# Reshaping a minibinder against YdeE

Our target was YdeE from Gracilibacillus, a predicted transcriptional regulator of the AraC type, and the sequence here may cover just one of its domains.

Target sequence: MKKVKKDGFTAVGLIVKQDWEGLIREMPVKWDIFKNHVTEIENRKTNVMMDISLKQQHGIYTQFICAETDDHASVPNGMQMQKIPTHHYLHHLHHGSLVGIAETFGEMYQYGKDNGIELENMKIDIGYTIQGNETHHDLYIKITD

We began with this 75-residue minibinder: METTTIKVRGYEFEFDVKFSPEDVERARRILDLGFKAAEGDDDLDEDDLLLLPGLNPSSLFNFRVYRVRKVDEEQ

Here is the predicted structure of the unmutated complex.
Amino acid sequence: MKKVKKDGFTAVGLIVKQDWEGLIREMPVKWDIFKNHVTEIENRKTNVMMDISLKQQHGIYTQFICAETDDHASVPNGMQMQKIPTHHYLHHLHHGSLVGIAETFGEMYQYGKDNGIELENMKIDIGYTIQGNETHHDLYIKITD
Amino acid sequence: METTTIKVRGYEFEFDVKFSPEDVERARRILDLGFKAAEGDDDLDEDDLLLLPGLNPSSLFNFRVYRVRKVDEEQ
Repeated sequence: MKKVKKDGFTAVGLIVKQDWEGLIREMPVKWDIFKNHVTEIENRKTNVMMDISLKQQHGIYTQFICAETDDHASVPNGMQMQKIPTHHYLHHLHHGSLVGIAETFGEMYQYGKDNGIELENMKIDIGYTIQGNETHHDLYIKITD
Repeated sequence: METTTIKVRGYEFEFDVKFSPEDVERARRILDLGFKAAEGDDDLDEDDLLLLPGLNPSSLFNFRVYRVRKVDEEQ
């Protein structure tokens, strides 16, 4: 696990803003939609997709299912563009099943506690593919500074 | 076709992949914790406290065709 500075970037995708019950209903639908339309984003910088936990407040999750683009990307109908600022993060490469990612994030938060690193709720999870058979995800948790 | 079915808190989740036994338990714990947190249940054990900060719905709901239904509403 390593502290890194991640430069600001632009991403295009779908927002899901829901409580837990809304998430379990909406996230599978939105991921399916995004996977079917991600190739319409012409200026993607990578072949992988990501989920950004932008905010978690009062039991409401704001998730951004997206792909990184340049600043001039066209925005397909129904999608939106977000700019993610430069921040410092705790970074770790998850190696394993997708179901194990939550435990890996938990371990990252524990590492922060053990090492005096104050971590926030904002998270970036990079590595999703259309096929869904990936075993490597780059995980980032925002450091307070 | 191999599937995994997980029942938790009156919901049935069907995944179009067979999870390992370890991943079945992980998924059940994640789902149960999400409902506990949403209901304001403060009966959290040590495993819940470890997992709660990393709770991320995309890891379960990203890629597979899921059937999510509330099984107790029909009775």

The site on the target included helical stretches around Trp20 to Lys35 and Leu98 to Lys113, along with strand residues such as Asp51, Gln63 and Asp125. The binder met it mainly with two helices and the loop following the second.

Every structure and every shift in binding came from computer predictions, and none was measured. Each new design was built from the best so far, the working design, and compared with it.

## Gly34Asp/Ser58Met

When Gly34Asp/Ser58Met was made in the starting binder, predicted binding went down. In the binder's loop, Ser58 had hydrogen-bonded to the target's Trp31 and Asp51, and methionine lost those bonds. In the first helix, the new Asp34 rested against the target's Trp20. The lost bonds were a plausible cause, but the changes came together, and both were dropped.

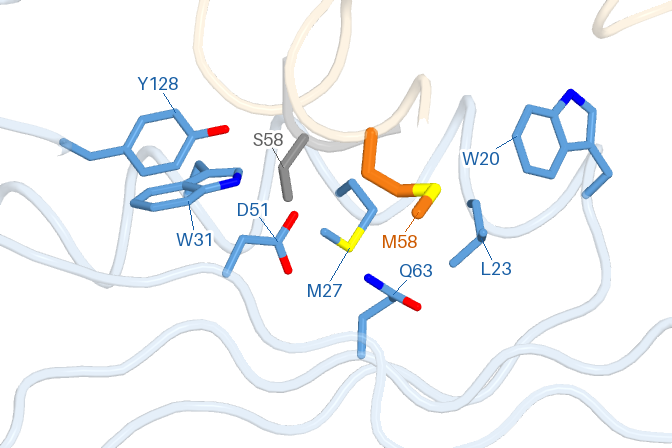
Ser58Met near the target's Trp31, Asp51 and Gln63, with the old side chain gray, the new one orange and target residues blue. These views use one predicted model apiece and draw its polar contacts as dashes; the text follows the consensus of the predictions, so the two can differ.

## Arg29Lys/Leu50Phe

Against the target, the Arg29Lys/Leu50Phe variant was predicted to perform on par with the working design. Lysine in the first helix gave up arginine's salt bridge to the target's Glu103. In the second helix, phenylalanine traded leucine's contact with the target's Gln110 for Glu103 and Gly106. Either both changes mattered little or they canceled, and neither was kept.

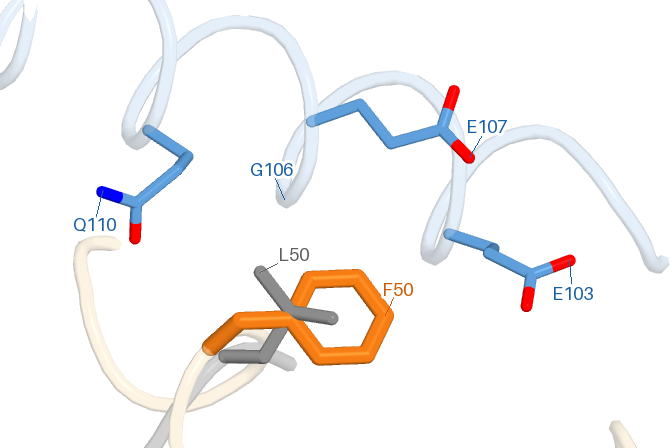
Leu50Phe beside the target's Glu103, Gly106 and Gln110.

## Pro53Glu

Taken on its own, Pro53Glu appeared to favor binding strongly in the model. Proline, in the second helix, had leaned on the target's Tyr109. Glutamate kept that contact, added a salt bridge to the target's Lys113, and made a backbone hydrogen bond to its Lys123. Proline has no amide hydrogen and restricts the chain, so replacing it may have let the backbone settle against the target. This became the working design.

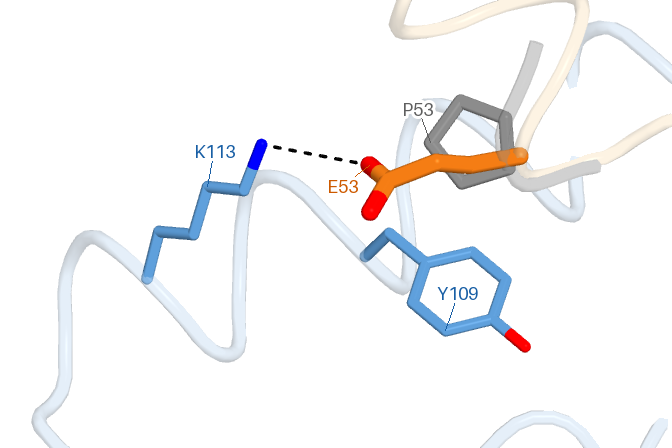
Pro53Glu with the target's Tyr109 and Lys113.

## Pro57Asp

Checked in silico, Pro57Asp looked like a downgrade. This loop proline had nestled against the target's Leu23, Met27 and Gln63. Aspartate left those partners and, although it hydrogen-bonded to the target's Tyr128, brought its negative charge close to the target's Asp51 and Asp125. Repulsion and lost nonpolar contact probably outweighed the new bond, so proline stayed.

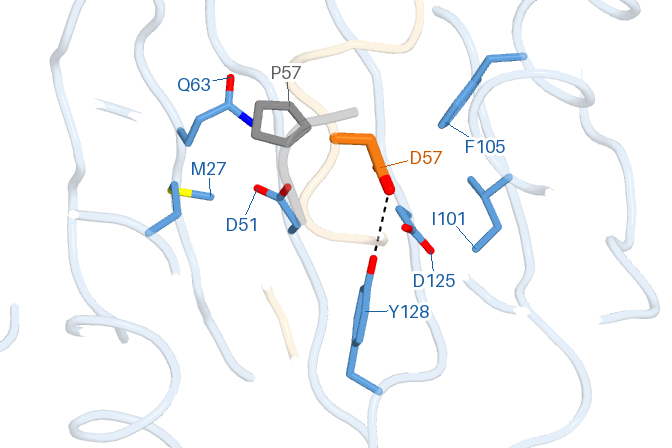
Pro57Asp among the target's Met27, Asp51, Asp125 and Tyr128.

## Phe61Gln

Phe61Gln seemed to hurt predicted binding. The loop's phenylalanine had covered a hydrophobic patch formed by the target's Trp20, Ile24, Met27 and Pro28. Glutamine lay against the target's Leu98 instead, and the binder's neighboring Asn62 lost its hold on the target's Trp31 and Lys35. A polar amide was apparently a poor substitute for the ring, and it was dropped.

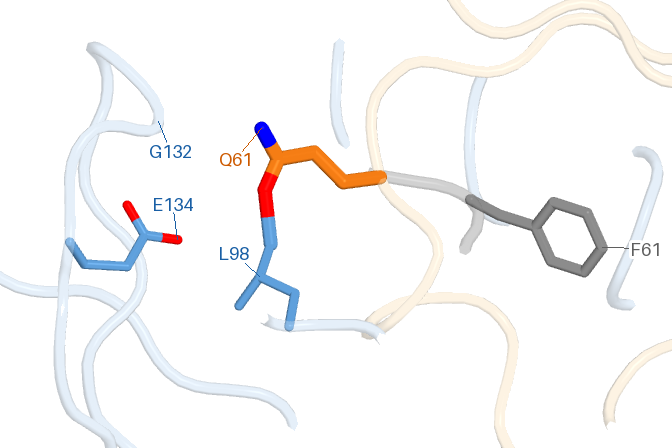
Phe61Gln near the target's Leu98, Gly132 and Glu134, with the old binder laid onto the new pose.

## Leu55Tyr

The modelled complex bearing Leu55Tyr was likely looser than that of the working design. Leucine, early in the loop, had touched the target's Trp20 and Tyr61, while tyrosine kept only Trp20. The larger, stiffer side chain may have fitted less well, though the contacts offered little further explanation. Leucine remained.

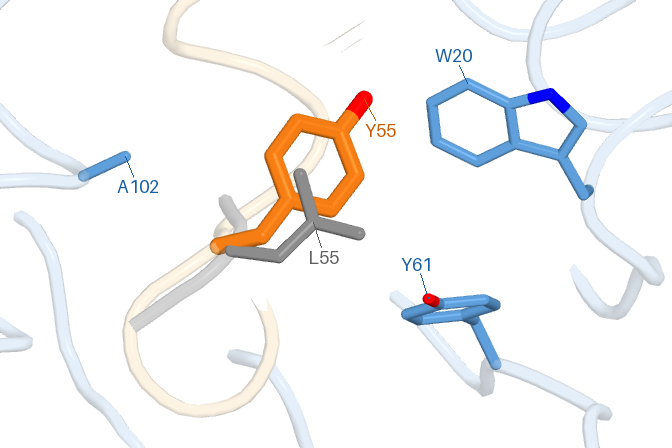
Leu55Tyr with the target's Trp20, Tyr61 and Ala102.

## Asp23Val/Gly34Met

With Asp23Val/Gly34Met in the first helix, predicted binding fell sharply. Valine still touched the target's Val99 but could not make aspartate's hydrogen bond to Ser97. Methionine pressed on the target's Trp20, which glycine had only grazed, and the binder's Phe35 lost that tryptophan. The binder's Arg26 also lost packing against the target's Val99 and Glu103. Either change could have unsettled the helix, and both were discarded.

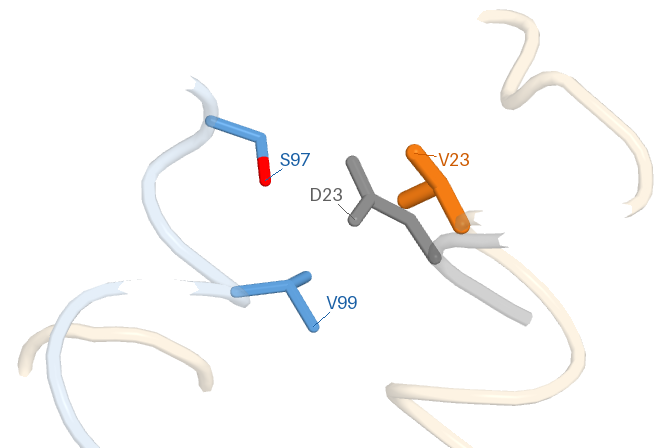
Asp23Val beside the target's Ser97 and Val99.

## Asn56Gln/Val65Leu

The Asn56Gln/Val65Leu variant performed better than the working design in the prediction. Asparagine had touched the target's Phe105 and hydrogen-bonded to Asp125. Glutamine, one carbon longer, lay against the target's Asp51, Ile101, Phe105 and Asp125 and hydrogen-bonded to Gln63. Farther along the loop, leucine simply kept valine's contact with the target's Pro28.

The binder's Leu55 also gained a backbone hydrogen bond to the target's Lys123. Glutamine's reach was a tempting explanation, but neither change was tested alone. Both joined Glu53 in the working design.

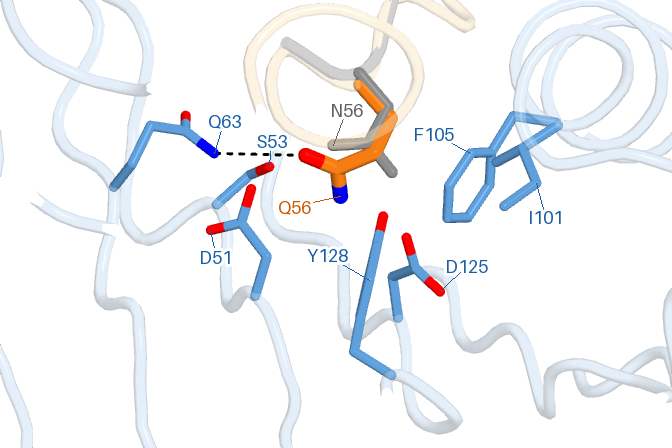
Asn56Gln among the target's Asp51, Gln63, Ile101, Phe105 and Asp125.

## Ser58Val

By itself, Ser58Val appeared to disfavor modelled binding heavily. Serine had hydrogen-bonded to the target's Trp31 and Asp51 and touched Tyr128, whereas valine found no lasting partner. The binder's Leu55 also lost its backbone bond to the target's Lys123. Like methionine earlier, valine was bulkier and lacked a hydroxyl, suggesting that this spot needed a small hydrogen-bonding side chain. Serine stayed.

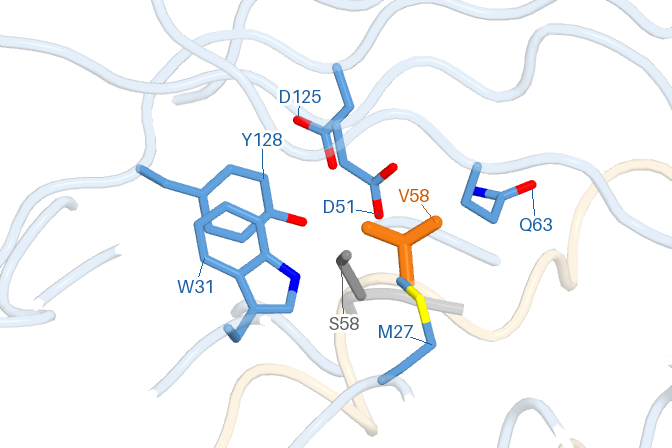
Ser58Val near the target's Trp31, Asp51 and Tyr128.

## Gly54Asp

In the computation, Gly54Asp looked like a major downgrade. Glycine, in the second helix, had sat just off the target's helix around Ala102, Phe105 and Gly106. Aspartate pushed against the target's Gly106 and Tyr109, and the binder's Leu50 lost both of these along with Gln110. The added side chain probably wedged the helices apart, and it was not kept.

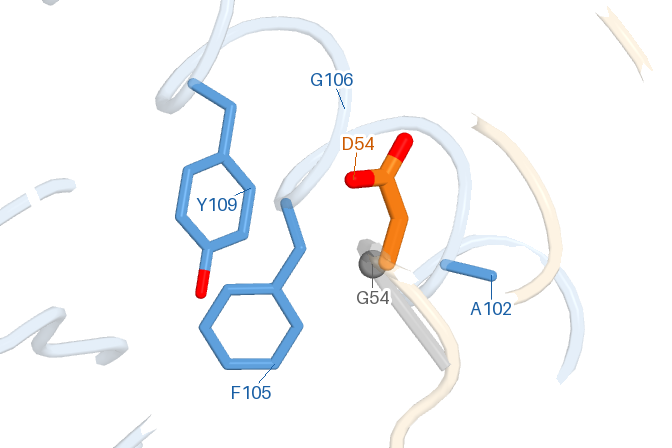
Gly54Asp facing the target's Ala102, Phe105, Gly106 and Tyr109.

## Glu46Thr

Glu46Thr seemed neutral for predicted binding. This glutamate in the second helix had only brushed the target's Gln110, and the shorter threonine made no consistent contact. At the edge of the interface there was apparently little to lose, and the working design stood.

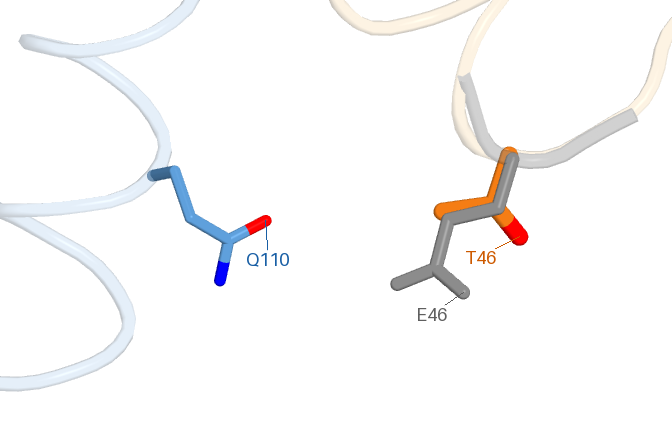
Glu46Thr near the target's Gln110.

## Glu53Ser

The predicted complex bearing Glu53Ser was likely about as tight as that of the working design. Serine lost the salt bridge to the target's Lys113 but kept the contact with Tyr109 and the backbone hydrogen bond to Lys123. That told us something about Pro53Glu: its large gain probably owed more to removing proline and allowing the backbone bond than to adding charge. Glutamate was retained.

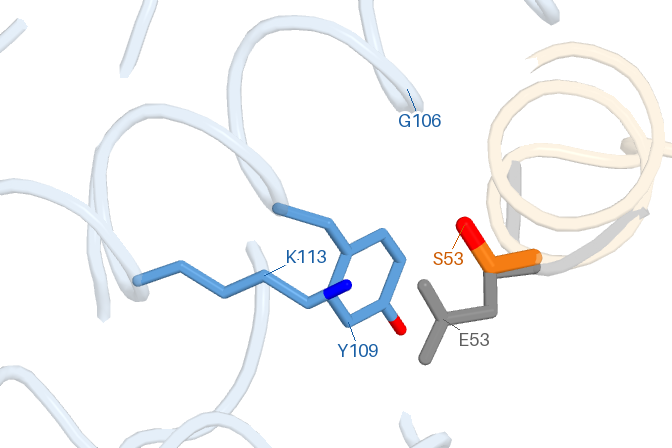
Glu53Ser with the target's Gly106, Tyr109 and Lys113.

## Leu31Val

When Leu31Val was made in the first helix, predicted binding stayed put. Leucine had scarcely reached the target's Trp20, while the valine's backbone hydrogen-bonded to it. The binder's Ile30 gained contact with that tryptophan as its Ala38 lost it. These small shifts seemed to balance, and leucine stayed.

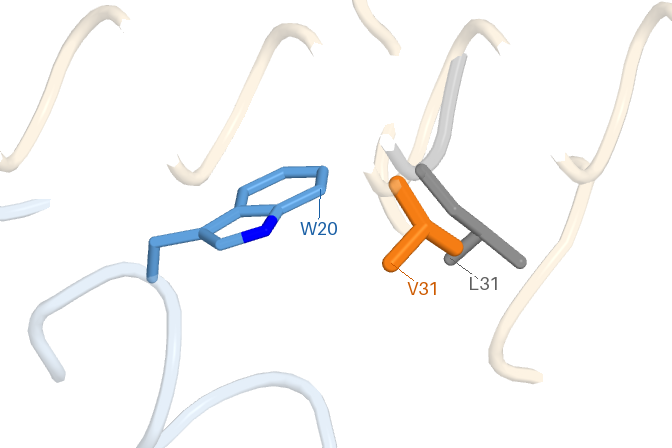
Leu31Val beside the target's Trp20.

## Leu60Ile

The Leu60Ile variant came out level with the working design in the model. Both side chains rested on the target's Val99 from the binder's loop. They share the same size and nonpolar character, and this contact seemed indifferent to where they branched. The change was not adopted.

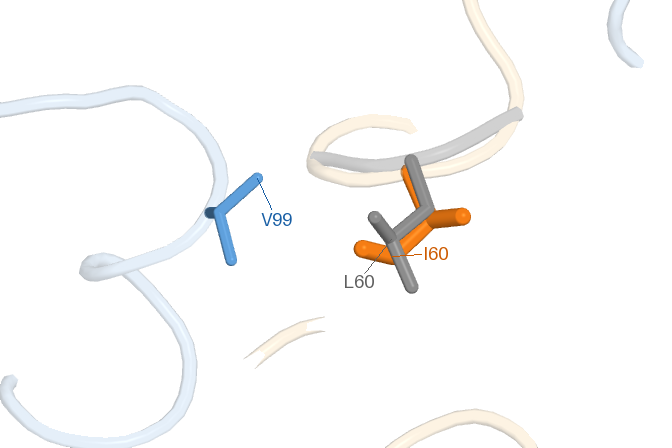
Leu60Ile against the target's Val99.

## Ser58Pro

Taken alone, Ser58Pro appeared to weaken predicted binding greatly. Proline kept none of serine's contacts with the target's Trp31, Asp51 and Tyr128. The binder's Glu53 also lost its salt bridge, and its Leu55 its backbone bond. Proline may have distorted the loop, but it shared a simpler problem with valine and methionine: it had no hydroxyl to offer. Serine stayed again.

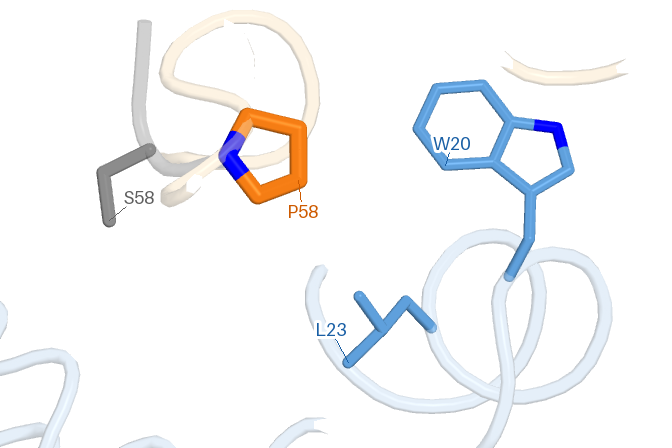
Ser58Pro near the target's Trp20 and Leu23, with the old binder laid onto the new pose.

## Leu31Val/Ser59Gln

Checked computationally, Leu31Val/Ser59Gln looked like a wash. Valine repeated its backbone bond to the target's Trp20. In the loop, where serine had made only glancing contact, glutamine hydrogen-bonded to the backbone of the target's Leu98 and Val99 and touched Ala102. Since valine alone had been neutral, these new bonds apparently added little, perhaps because they only replaced bonds to water. Neither change was kept.

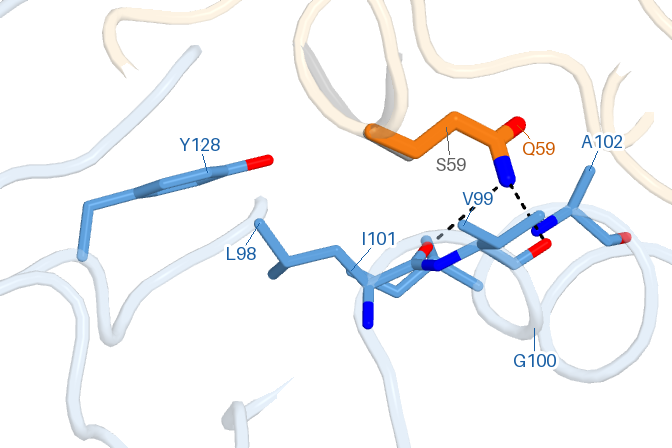
Ser59Gln alongside the target's Leu98, Val99 and Ala102.

## Phe19Leu/Phe61Leu

Phe19Leu/Phe61Leu seemed to hurt modelled binding badly. At the binder's loop position 19, leucine still touched the target's Val99. At 61, it kept the target's Trp20, Leu23, Ile24 and Met27 but lost Pro28. The binder's Glu53 lost its salt bridge too, though Glu53Ser had managed without it. The contacts did not explain so large a drop. Smaller side chains may have packed less fully, but the blame could not be divided, and both phenylalanines stayed.

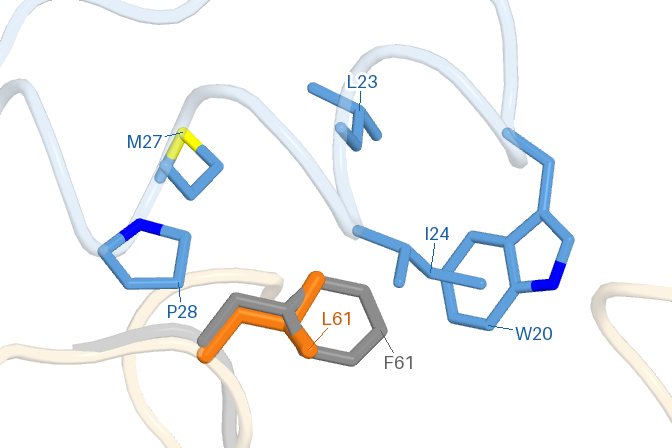
Phe61Leu over the target's Trp20, Leu23, Ile24, Met27 and Pro28.

## Tyr11His

With Tyr11His, the predicted complex was likely no different in strength from that of the working design. Tyrosine, on the binder's second strand, had hydrogen-bonded to the target in the starting design but by now only skimmed its Glu21. Histidine made no persistent contact, so little was given up. Tyrosine remained.

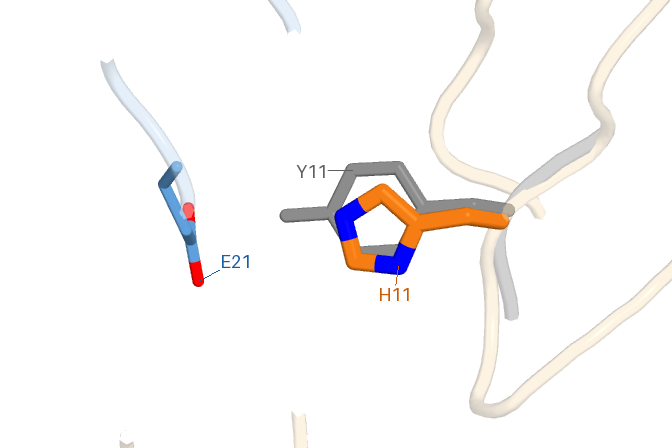
Tyr11His near the target's Glu21.

## Pro53Glu/Asn56Gln/Val65Leu

The best design overall carried Pro53Glu/Asn56Gln/Val65Leu. It was predicted to bind far better than the starting binder, and the model was confident in its interface.

Final sequence: METTTIKVRGYEFEFDVKFSPEDVERARRILDLGFKAAEGDDDLDEDDLLLLEGLQPSSLFNFRLYRVRKVDEEQ

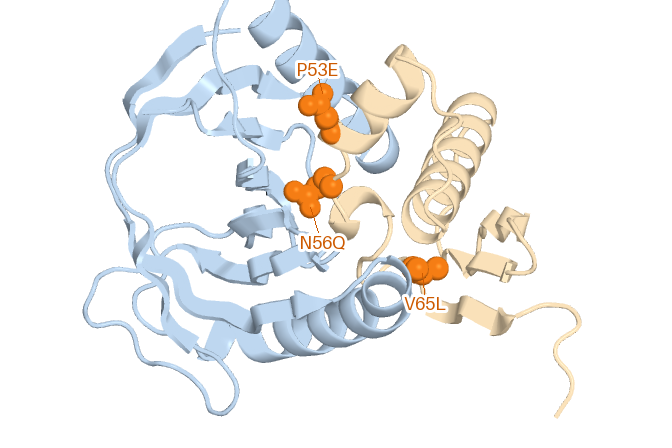
The whole final complex, with the target pale blue, the binder pale orange and the side chains that differ from the start as orange spheres.

So what did this target want? The predictions put most weight on binder positions 53 to 61. They favored moving away from proline at 53, where glutamate and serine both allowed a backbone bond to the target's Lys123. They favored glycine at 54, close against the target's helix, and leucine over tyrosine at 55. Glutamine at 56, reaching the target's Gln63, was favored in combination with leucine at 65.

Next came a preference for nonpolar proline at 57 against the target's Leu23 and Met27, a small hydroxyl at 58 for its Trp31 and Asp51, and phenylalanine at 61 over the hydrophobic patch around its Ile24. The changes tried at binder positions 11, 31, 46, 59 and 60 made little predicted difference.

The predictions argued against negative charge at 57 beside the target's Asp51 and Asp125, crowding at 54, nonpolar replacements at 58 and a polar side chain at 61. With less certainty, since these changes came in pairs, they also favored keeping the binder's Phe19, Asp23 and Gly34.